Designing a minibinder against gluconokinase

The site on gluconokinase poses a mixed chemical problem: charged side chains and polar backbone groups lie beside exposed methionines and a phenylalanine. A binder has to cover the greasy surfaces while compensating polar groups for the water they lose. All structures here are computed, and every effect on binding comes from a calculated assessment of the interface, not from an experiment.

Target sequence: MFPSIHALVIMGVAGCGKSSVGQTLCRLNGATPIEGDAFHPPENIRKMSAGIPLTDEDRSGWLGILSDELRHVVAAGRLPVLACSALKRSYRERLRKAVPGLGFVYLELTPSVAARRVAERPDHFMPASMIDSQFATLEAPHGEPLTLVLDASCQDVPQLAAAADEWWRRHRPN

Starting binder, 78 residues in three helices: SKEEKLILMRDYYEDLLSFIMYQLQNGKADIDELQKKHDKFIKEMAKIADDPETKEVLKEMEKSLEKILDEAKKAKKQ

The two are predicted to dock like this:
């Protein structure tokens, strides 16, 4: 018997397809997509824009809002899928403590593939230093509970979404 | 196809959103330049958003990004 997964996080660095995989998964199985970066408190956005560093309390507030949103969707009888980079283990642990039965799907990229994908965007807006920073921050979740690792370097969005859906079905409530 | 268009739009949106948040988090954000990148995103995606679903998705993305940029602009007034 597998532990039940009631909510899912799609995680990874920029260029991995977090949002597109999450949205495609939700189309496959009727789950509810949540865009994590859209939930930053306005106060946090204003502080960052003014050059004021966010405190640990400020970051904890954002993760709290995400946790509340995940729980709200579950309480409504639906299955949430959160797109969130979730690069640090402490962020993932915070979400796990707040949301029972939380699973993670890690869309793994190599640094070179990540850099290539973001460089292919029109305007070429994302600098290599941002990609380097994300990989420096990343604490890969291999071996963490209720966590699936997928090779996003070699699979497209429909393939990744289908793999995540198959894995989740083995852990579905009911 | 519509699915391919939705994936392309969502990937570009996610990368742009991540970039905006990165710039804000590092205290290096040029809000006017970020607004220009947002406007270019909308213009480019409008060329392929030619059916009701892709148009509605683009509208949601525009609203989401503008909310973040508007909050950032308010801080510049302080």
């Amino acid at each position: 018997m597998f532990p039940s997964i009631h909510a899912l996080v799609i995680m990874g660095v920029a260029g991995c397809g977090k949002s597109s995989v999450g949205q495609t998964l939700c189309r496959l199985n009727g789950a509810t997509p949540i865009e994590g970066d859209a939930f930053h408190p306005p106060e946090n956005i204003r502080k960052m824009s003014a050059g004021i560093p966010l405190t640990d309390e400020d970051r904890s507030g954002w993760l709290g809002i995400l946790s509340d949103e995940l729980r709200h969707v579950v309480a409504a009888g639906r299955l949430p899928v959160l797109a969130c980079s979730a690069l640090k283990r402490s962020y993932r642990e915070r979400l796990r403590k707040a949301v029972p039965g939380l699973g993670f799907v890690y869309l793994e990229l190599t640094p070179s593939v990540a850099a290539r994908r973001v460089a292919e965007r029109p305007d070429h807006f994302m600098p290599a230093s941002m990609i380097d920073s994300q990989f420096a921050t990343l604490e890969a979740p291999h071996g963490e509970p209720l966590t699936l690792v997928l090779d996003a370097s070699c699979q497209d969005v429909p393939q990744l979404a289908a793999a995540a859906d198959e894995w989740w079905r083995r852990h579905r409530p009911n | 196809s519509k699915e391919e268009k939705l994936i392309l739009m969502r990937d570009y949106y996610e990368d742009l959103l991540s970039f905006i948040m990165y710039q804000l988090q590092n205290g290096k954000a040029d809000i006017d330049e970020l607004q220009k990148k947002h406007d270019k995103f909308i213009k480019e995606m409008a060329k392929i958003a030619d059916d009701p679903e892709t148009k509605e998705v683009l509208k949601e993305m525009e609203k989401s990004l503008e909310k973040i940029l508007d909050e950032a602009k308010k801080a510049k007034k302080q």

Q: How does E3R+D11P fare against the starting design? In binder helix 1, E3 grazes target T24 and P158, while D11 hydrogen-bonds to target S20.

A: Predicted binding is much weaker. R3 finds no lasting partner, P11 only brushes target S20 and R121, and binder I7 leaves target V157 and P158. Proline gives up the hydrogen bond and probably distorts the helix too.

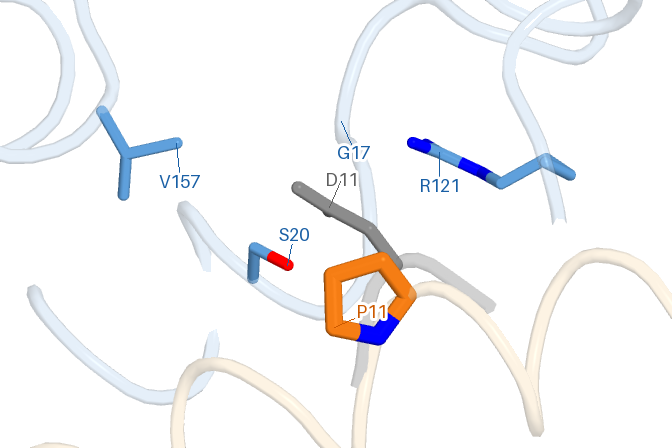
D11P near target G17, S20, R121 and V157, with the old side chain gray, the new one orange and target residues blue. Here and below, any dashes link polar atoms that lie close in one sampled model; only those that persist from model to model count as bonds in the text.

Q: What about D11Q+I68V? Binder D11 bonds to target S20, and I68, in helix 3, rests against target I45.

A: Predicted affinity decreases. Q11 makes a backbone hydrogen bond with target S20 and V68 still meets target I45, but binder K37 loses its salt bridge to target D123. Either the missing acid or the smaller hydrophobic group could be responsible.

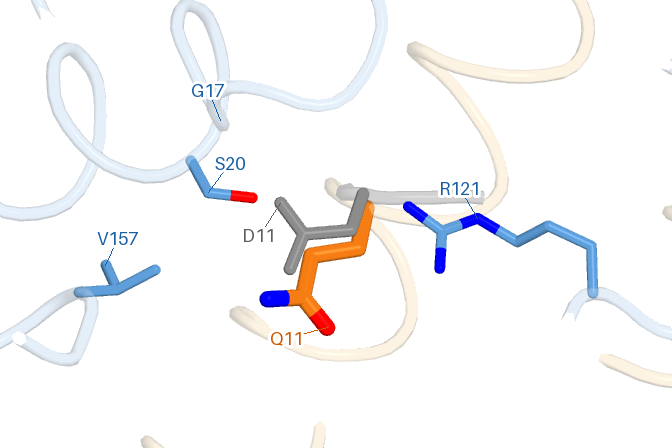
D11Q with target G17, S20, R121 and V157.

Q: What follows from L6K+E14Q? In helix 1, L6 skims target R27, while E14 lies against target K18 and S19, forming a salt bridge with the lysine.

A: The pair is predicted to be harmful. K6 makes no stable contact. Q14 keeps its neighbours and hydrogen-bonds to target E35, which loses its salt bridge with binder R10. A neutral amide may suit the lysine's surroundings less well than an acid.

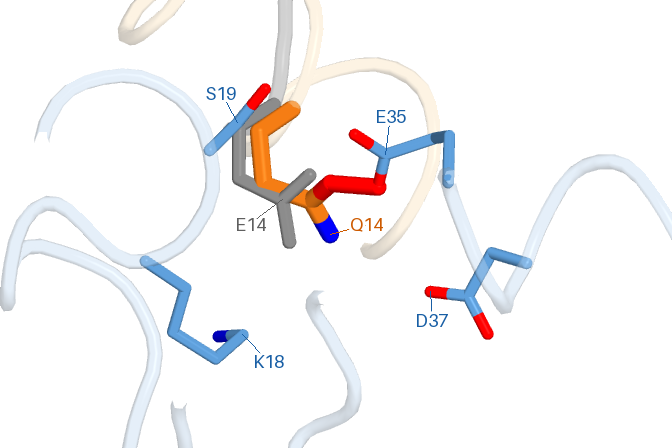
E14Q with target K18, S19, E35 and D37.

Q: How does E3I+F19K compare? Binder E3 is peripheral, whereas F19, further along helix 1, covers target F125, M126, P127 and M130.

A: This candidate underperforms badly in silico. I3 just grazes target R27, and K19 retains only target F125. The likely cost is trading an aromatic ring for a charge on a hydrophobic patch.

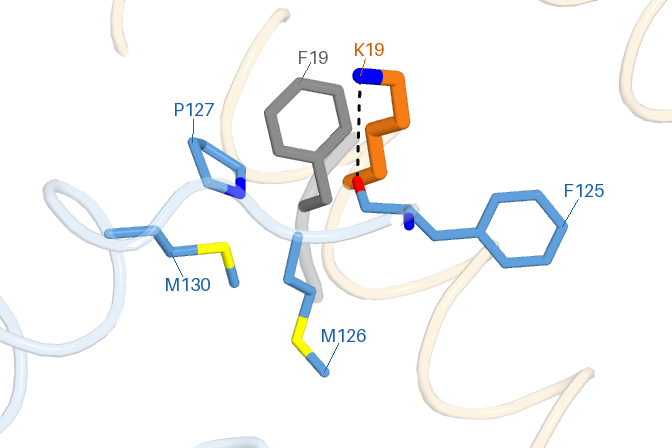
F19K with target F125, M126, P127 and M130.

Q: What happens with R10L+M21D, both in helix 1? R10 lies along target S19, S20 and Q23 and pairs with target E35; M21 touches target H40 and M48.

A: Predicted affinity falls sharply. The binder cannot be placed reliably, so contacts offer no explanation and neither change can be singled out.

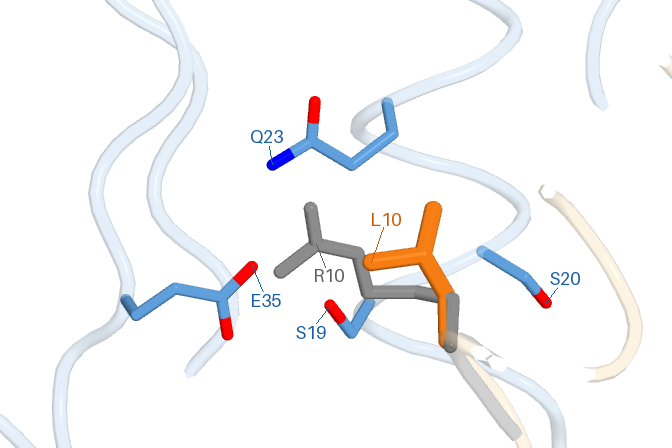
R10L laid onto the earlier design's pose, with target S19, S20, Q23 and E35.

Q: What does S64T+K67Y do in helix 3? S64 hardly reaches target A38, and K67 has no consistent partner.

A: Predicted binding is stronger, and this becomes the running best, with both changes carried forward. T64 settles against target A38. Y67 meets target P42 and I45 and hydrogen-bonds to the backbone of target H40. Both plausibly contribute by engaging underused surface.

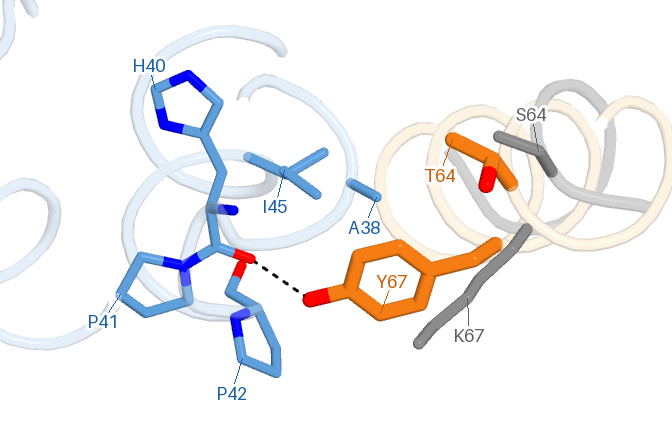
S64T+K67Y with target A38, H40, P41, P42 and I45.

Q: How does L16R+L24V fare? These helix 1 leucines touch the target at F125 and at M48 and S49, respectively.

A: The pair is expected to reduce affinity greatly. R16 trades target F125 for a salt bridge with target D123, and binder Y12 also leaves that ring. V24 keeps its neighbours and adds a backbone hydrogen bond to target S49. The new polar links apparently cannot repay the lost hydrophobic cover.

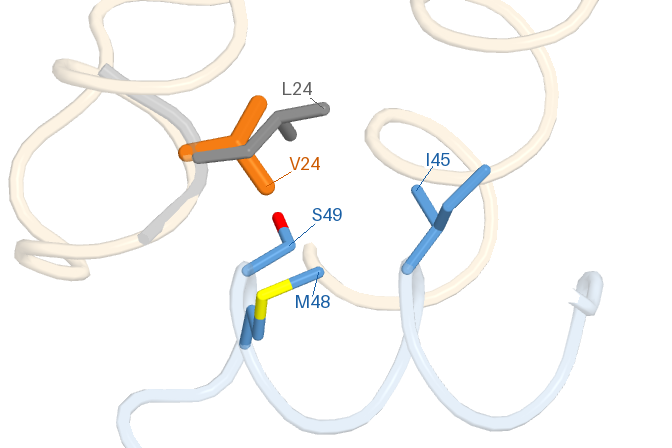
L24V with target I45, M48 and S49.

Q: What about Y22H+I68V? Y22, in helix 1, leans on target M130, and binder I68 on target I45.

A: This candidate underperforms in silico. Both replacements keep those partners, so the contacts explain little. Smaller side chains may simply cover them less fully.

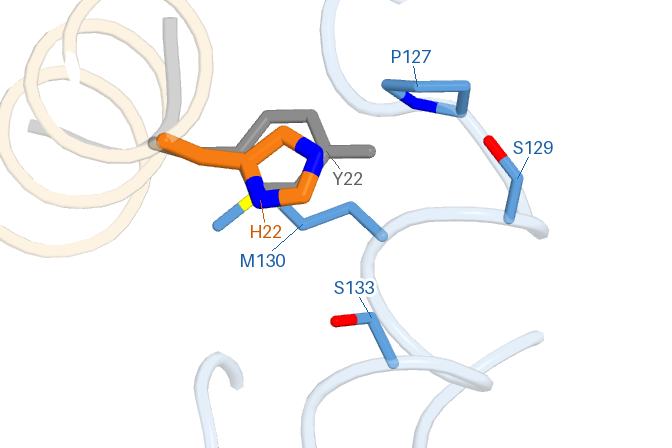
Y22H with target P127, S129, M130 and S133.

Q: What comes of R10P+I31M? Binder R10 lies along target S19, S20 and Q23, now hydrogen-bonding to the last; I31, in helix 2, brushes target S49.

A: Predicted binding is far weaker. P10 keeps the same neighbours without the hydrogen bond, and M31 has no lasting contact. Binder L6 and I7 lose target R27 and P158, respectively, suggesting that proline disturbs the start of helix 1.

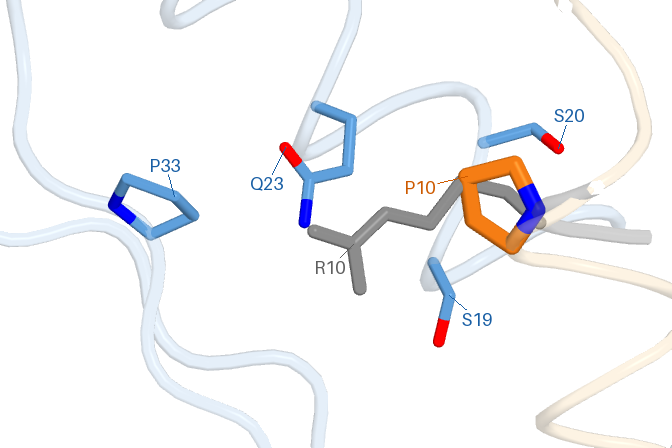
R10P with target S19, S20, Q23 and P33.

Q: How does E14Y+D15M compare? In helix 1, E14 pairs with target K18 and hydrogen-bonds to the target backbone at K18 and S19. Binder D15 pairs with target R121 and touches target F125 and M126.

A: The changes are predicted to be very harmful. Y14 rests on target S19 and E35, and M15 on target R121 and M126. Both salt bridges and the backbone bonds disappear, which probably outweighs a new bridge from binder D11 to target R121.

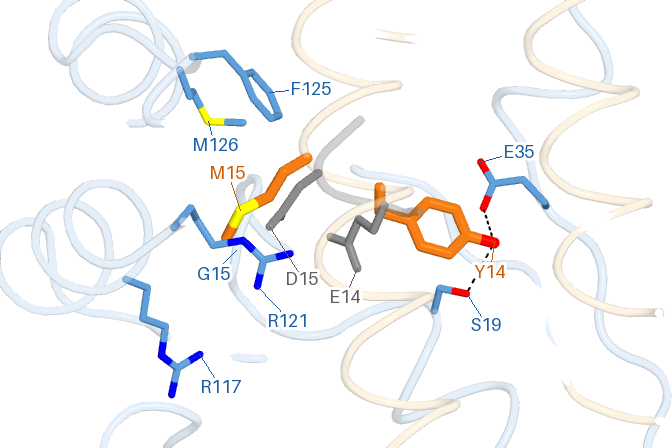
E14Y+D15M with target S19, E35, R121, F125 and M126.

Q: What happens with R10W+E71H? Binder R10 runs along target S19, S20 and Q23. In helix 3, E71 touches target P42 and I45 and forms a salt bridge with target R46.

A: Predicted affinity increases, and both changes join the running best. W10 spans target S19, S20, Q23 and E35, while H71 keeps target P42 and I45 without the salt bridge. The broad indole ring may cover this surface better, though its share cannot be separated from the histidine's.

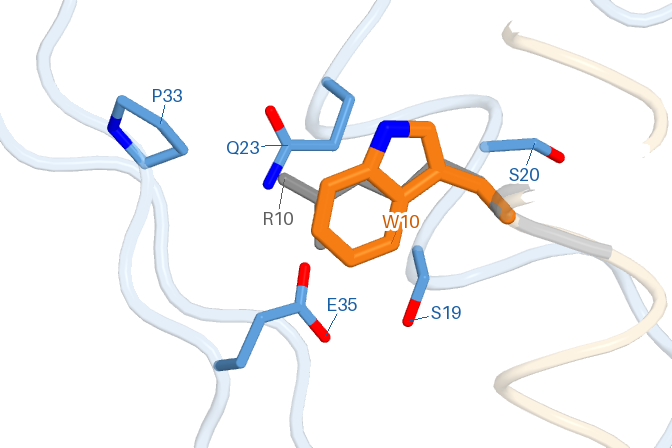
R10W with target S19, S20, Q23, P33 and E35.

Q: What does F19Y+P52A do? Binder F19 now sits on target F125, M126 and P127; P52, in helix 3, has no regular target contact.

A: Predicted binding is essentially unchanged, and the running best stays. Y19 holds the same patch and reaches target M130, while A52 remains uninvolved. Keeping the aromatic ring seems to be enough.

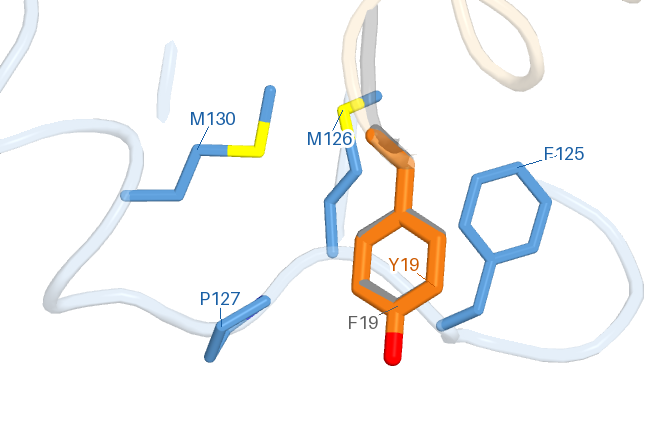
F19Y with target F125, M126, P127 and M130.

Q: What about D15S+Y67L? Binder D15 pairs with target R121 beside target F125 and M126, and binder Y67 engages target H40, P42 and I45.

A: The pair is expected to reduce affinity. S15 offers target R121 a hydrogen bond in place of a salt bridge, and L67 loses steady contact altogether. Either loss could account for the result.

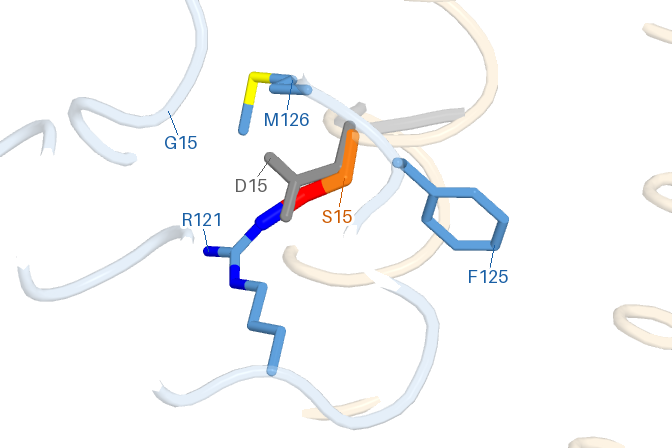
D15S with target G15, R121, F125 and M126.

Q: How does Y12V+I68W fare? Y12, in helix 1, hydrogen-bonds to target D123 and touches target F125; binder I68 meets target I45.

A: Predicted affinity decreases steeply. V12 keeps target F125 but loses the hydrogen bond. W68 spreads over target H40, I45 and M48, while binder M21 loses target H40 and binder F19 loses target M126. The bulky ring may crowd helix 1, so reaching more residues need not mean fitting better.

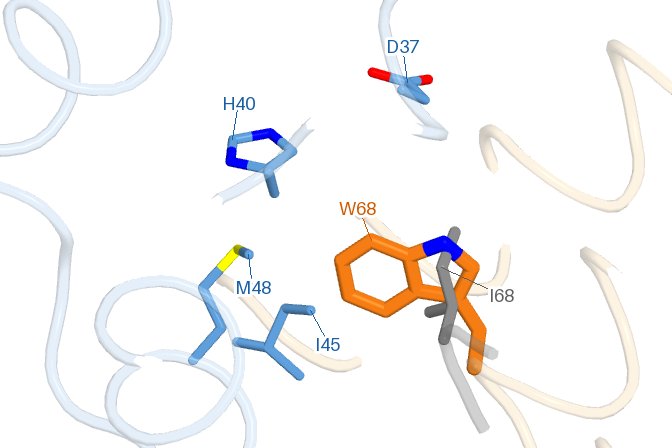
I68W with target D37, H40, I45 and M48.

Q: What follows from E14D+F19Y? Binder E14 engages the charge of target K18 and the nearby backbone, and binder F19 covers target F125, M126 and P127.

A: The changes are predicted to be harmless, but are not kept. D14 hydrogen-bonds to target S19 without the salt bridge, and Y19 holds the same patch. An acid here may matter more than that particular bridge.

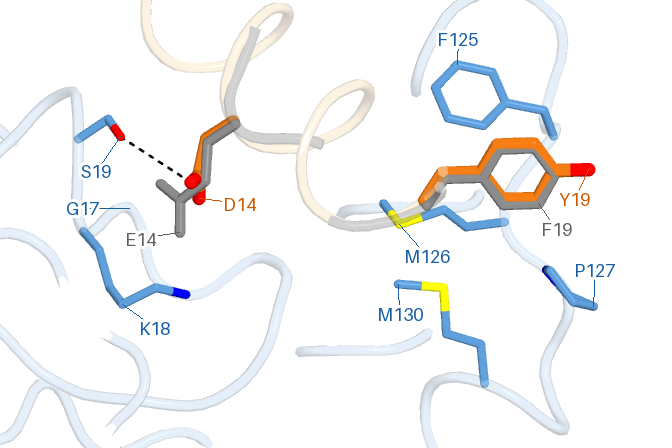
E14D+F19Y with target K18, S19, F125, M126 and P127.

Q: How does F19Y+D30N compare? Binder F19 lies on target F125, M126 and P127, while D30, in a binder loop, has no steady partner.

A: It performs about equally in silico, leaving the running best in place. Y19 preserves the contacts and N30 gains none, suggesting that the added hydroxyl makes little difference.

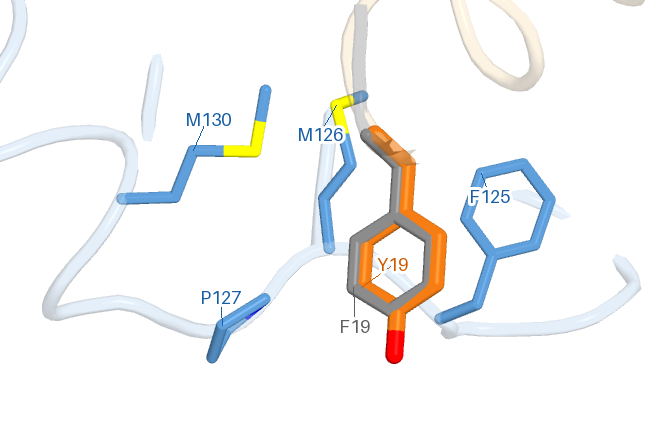
F19Y beside target F125, M126, P127 and M130.

Q: What comes of E33K+I42V? Neither of these helix 2 residues touches the target consistently.

A: Predicted affinity holds level, and the changes are not adopted. Binder K37 gains a salt bridge with target D123, but both new residues stay off the interface, which probably explains their tolerance.

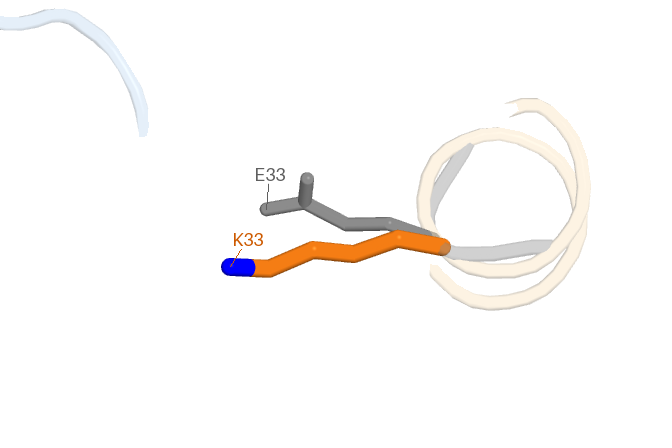
E33K, with no target residue close enough to draw.

Q: What happens with L24A+K40N? Binder L24 rests on target M48 and S49, and K40, in helix 2, forms a salt bridge with target D123.

A: Predicted binding is weaker. A24 retains only target M48, N40 scarcely reaches target D123, and binder A72 loses its backbone hydrogen bond to target S49. Reduced packing and the lost charge pair may both contribute.

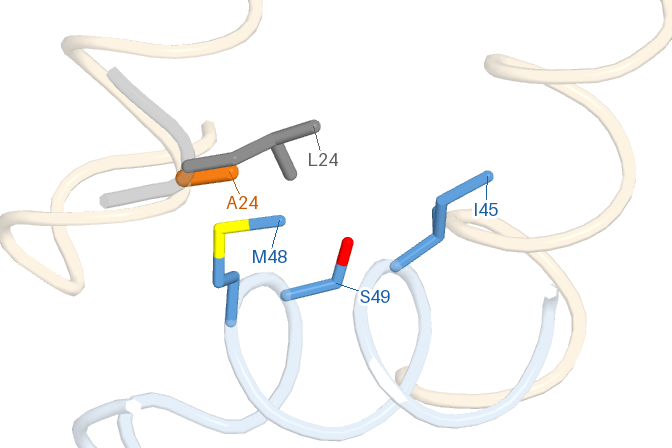
L24A with target I45, M48 and S49.

The best design overall carries R10W+S64T+K67Y+E71H. Its interface is modelled with confidence, and its predicted binding is much stronger than that of the starting design.

Final sequence: SKEEKLILMWDYYEDLLSFIMYQLQNGKADIDELQKKHDKFIKEMAKIADDPETKEVLKEMEKTLEYILDHAKKAKKQ

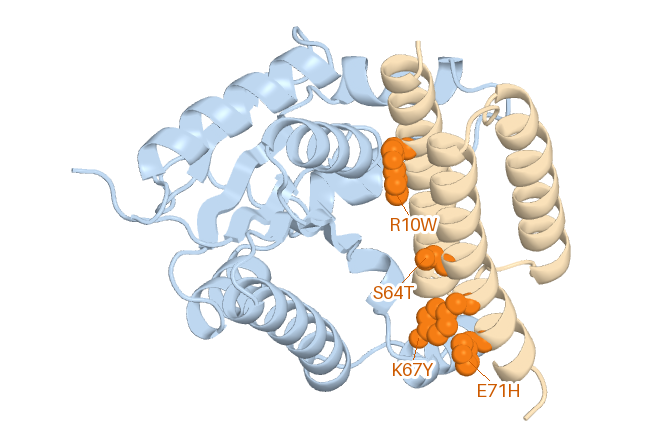
The final complex, with the target pale blue, the binder pale orange and side chains that differ from the start as orange spheres.

The predictions favor a binder whose helix 1 carries most of the interface, although changes always came in pairs, so single-position preferences are inferences. They favor acids at binder positions 11, 14 and 15, near target S20, K18 and R121, respectively, with either acid serving at 14. Tryptophan suits binder position 10. Around target F125, they favor binder Y12, L16 and either phenylalanine or tyrosine at 19, with binder Y22 on target M130 and binder M21 and L24 on target M48.

In helix 3, the favored combination is T64, Y67, I68 and H71, covering the target from A38 to I45, while K40 in helix 2 supplies a partner for target D123. The predictions argue against proline within helix 1, charges at hydrophobic binder positions 16, 19 and 21, removing the central acids, shortening binder L24, and either shrinking or enlarging binder I68.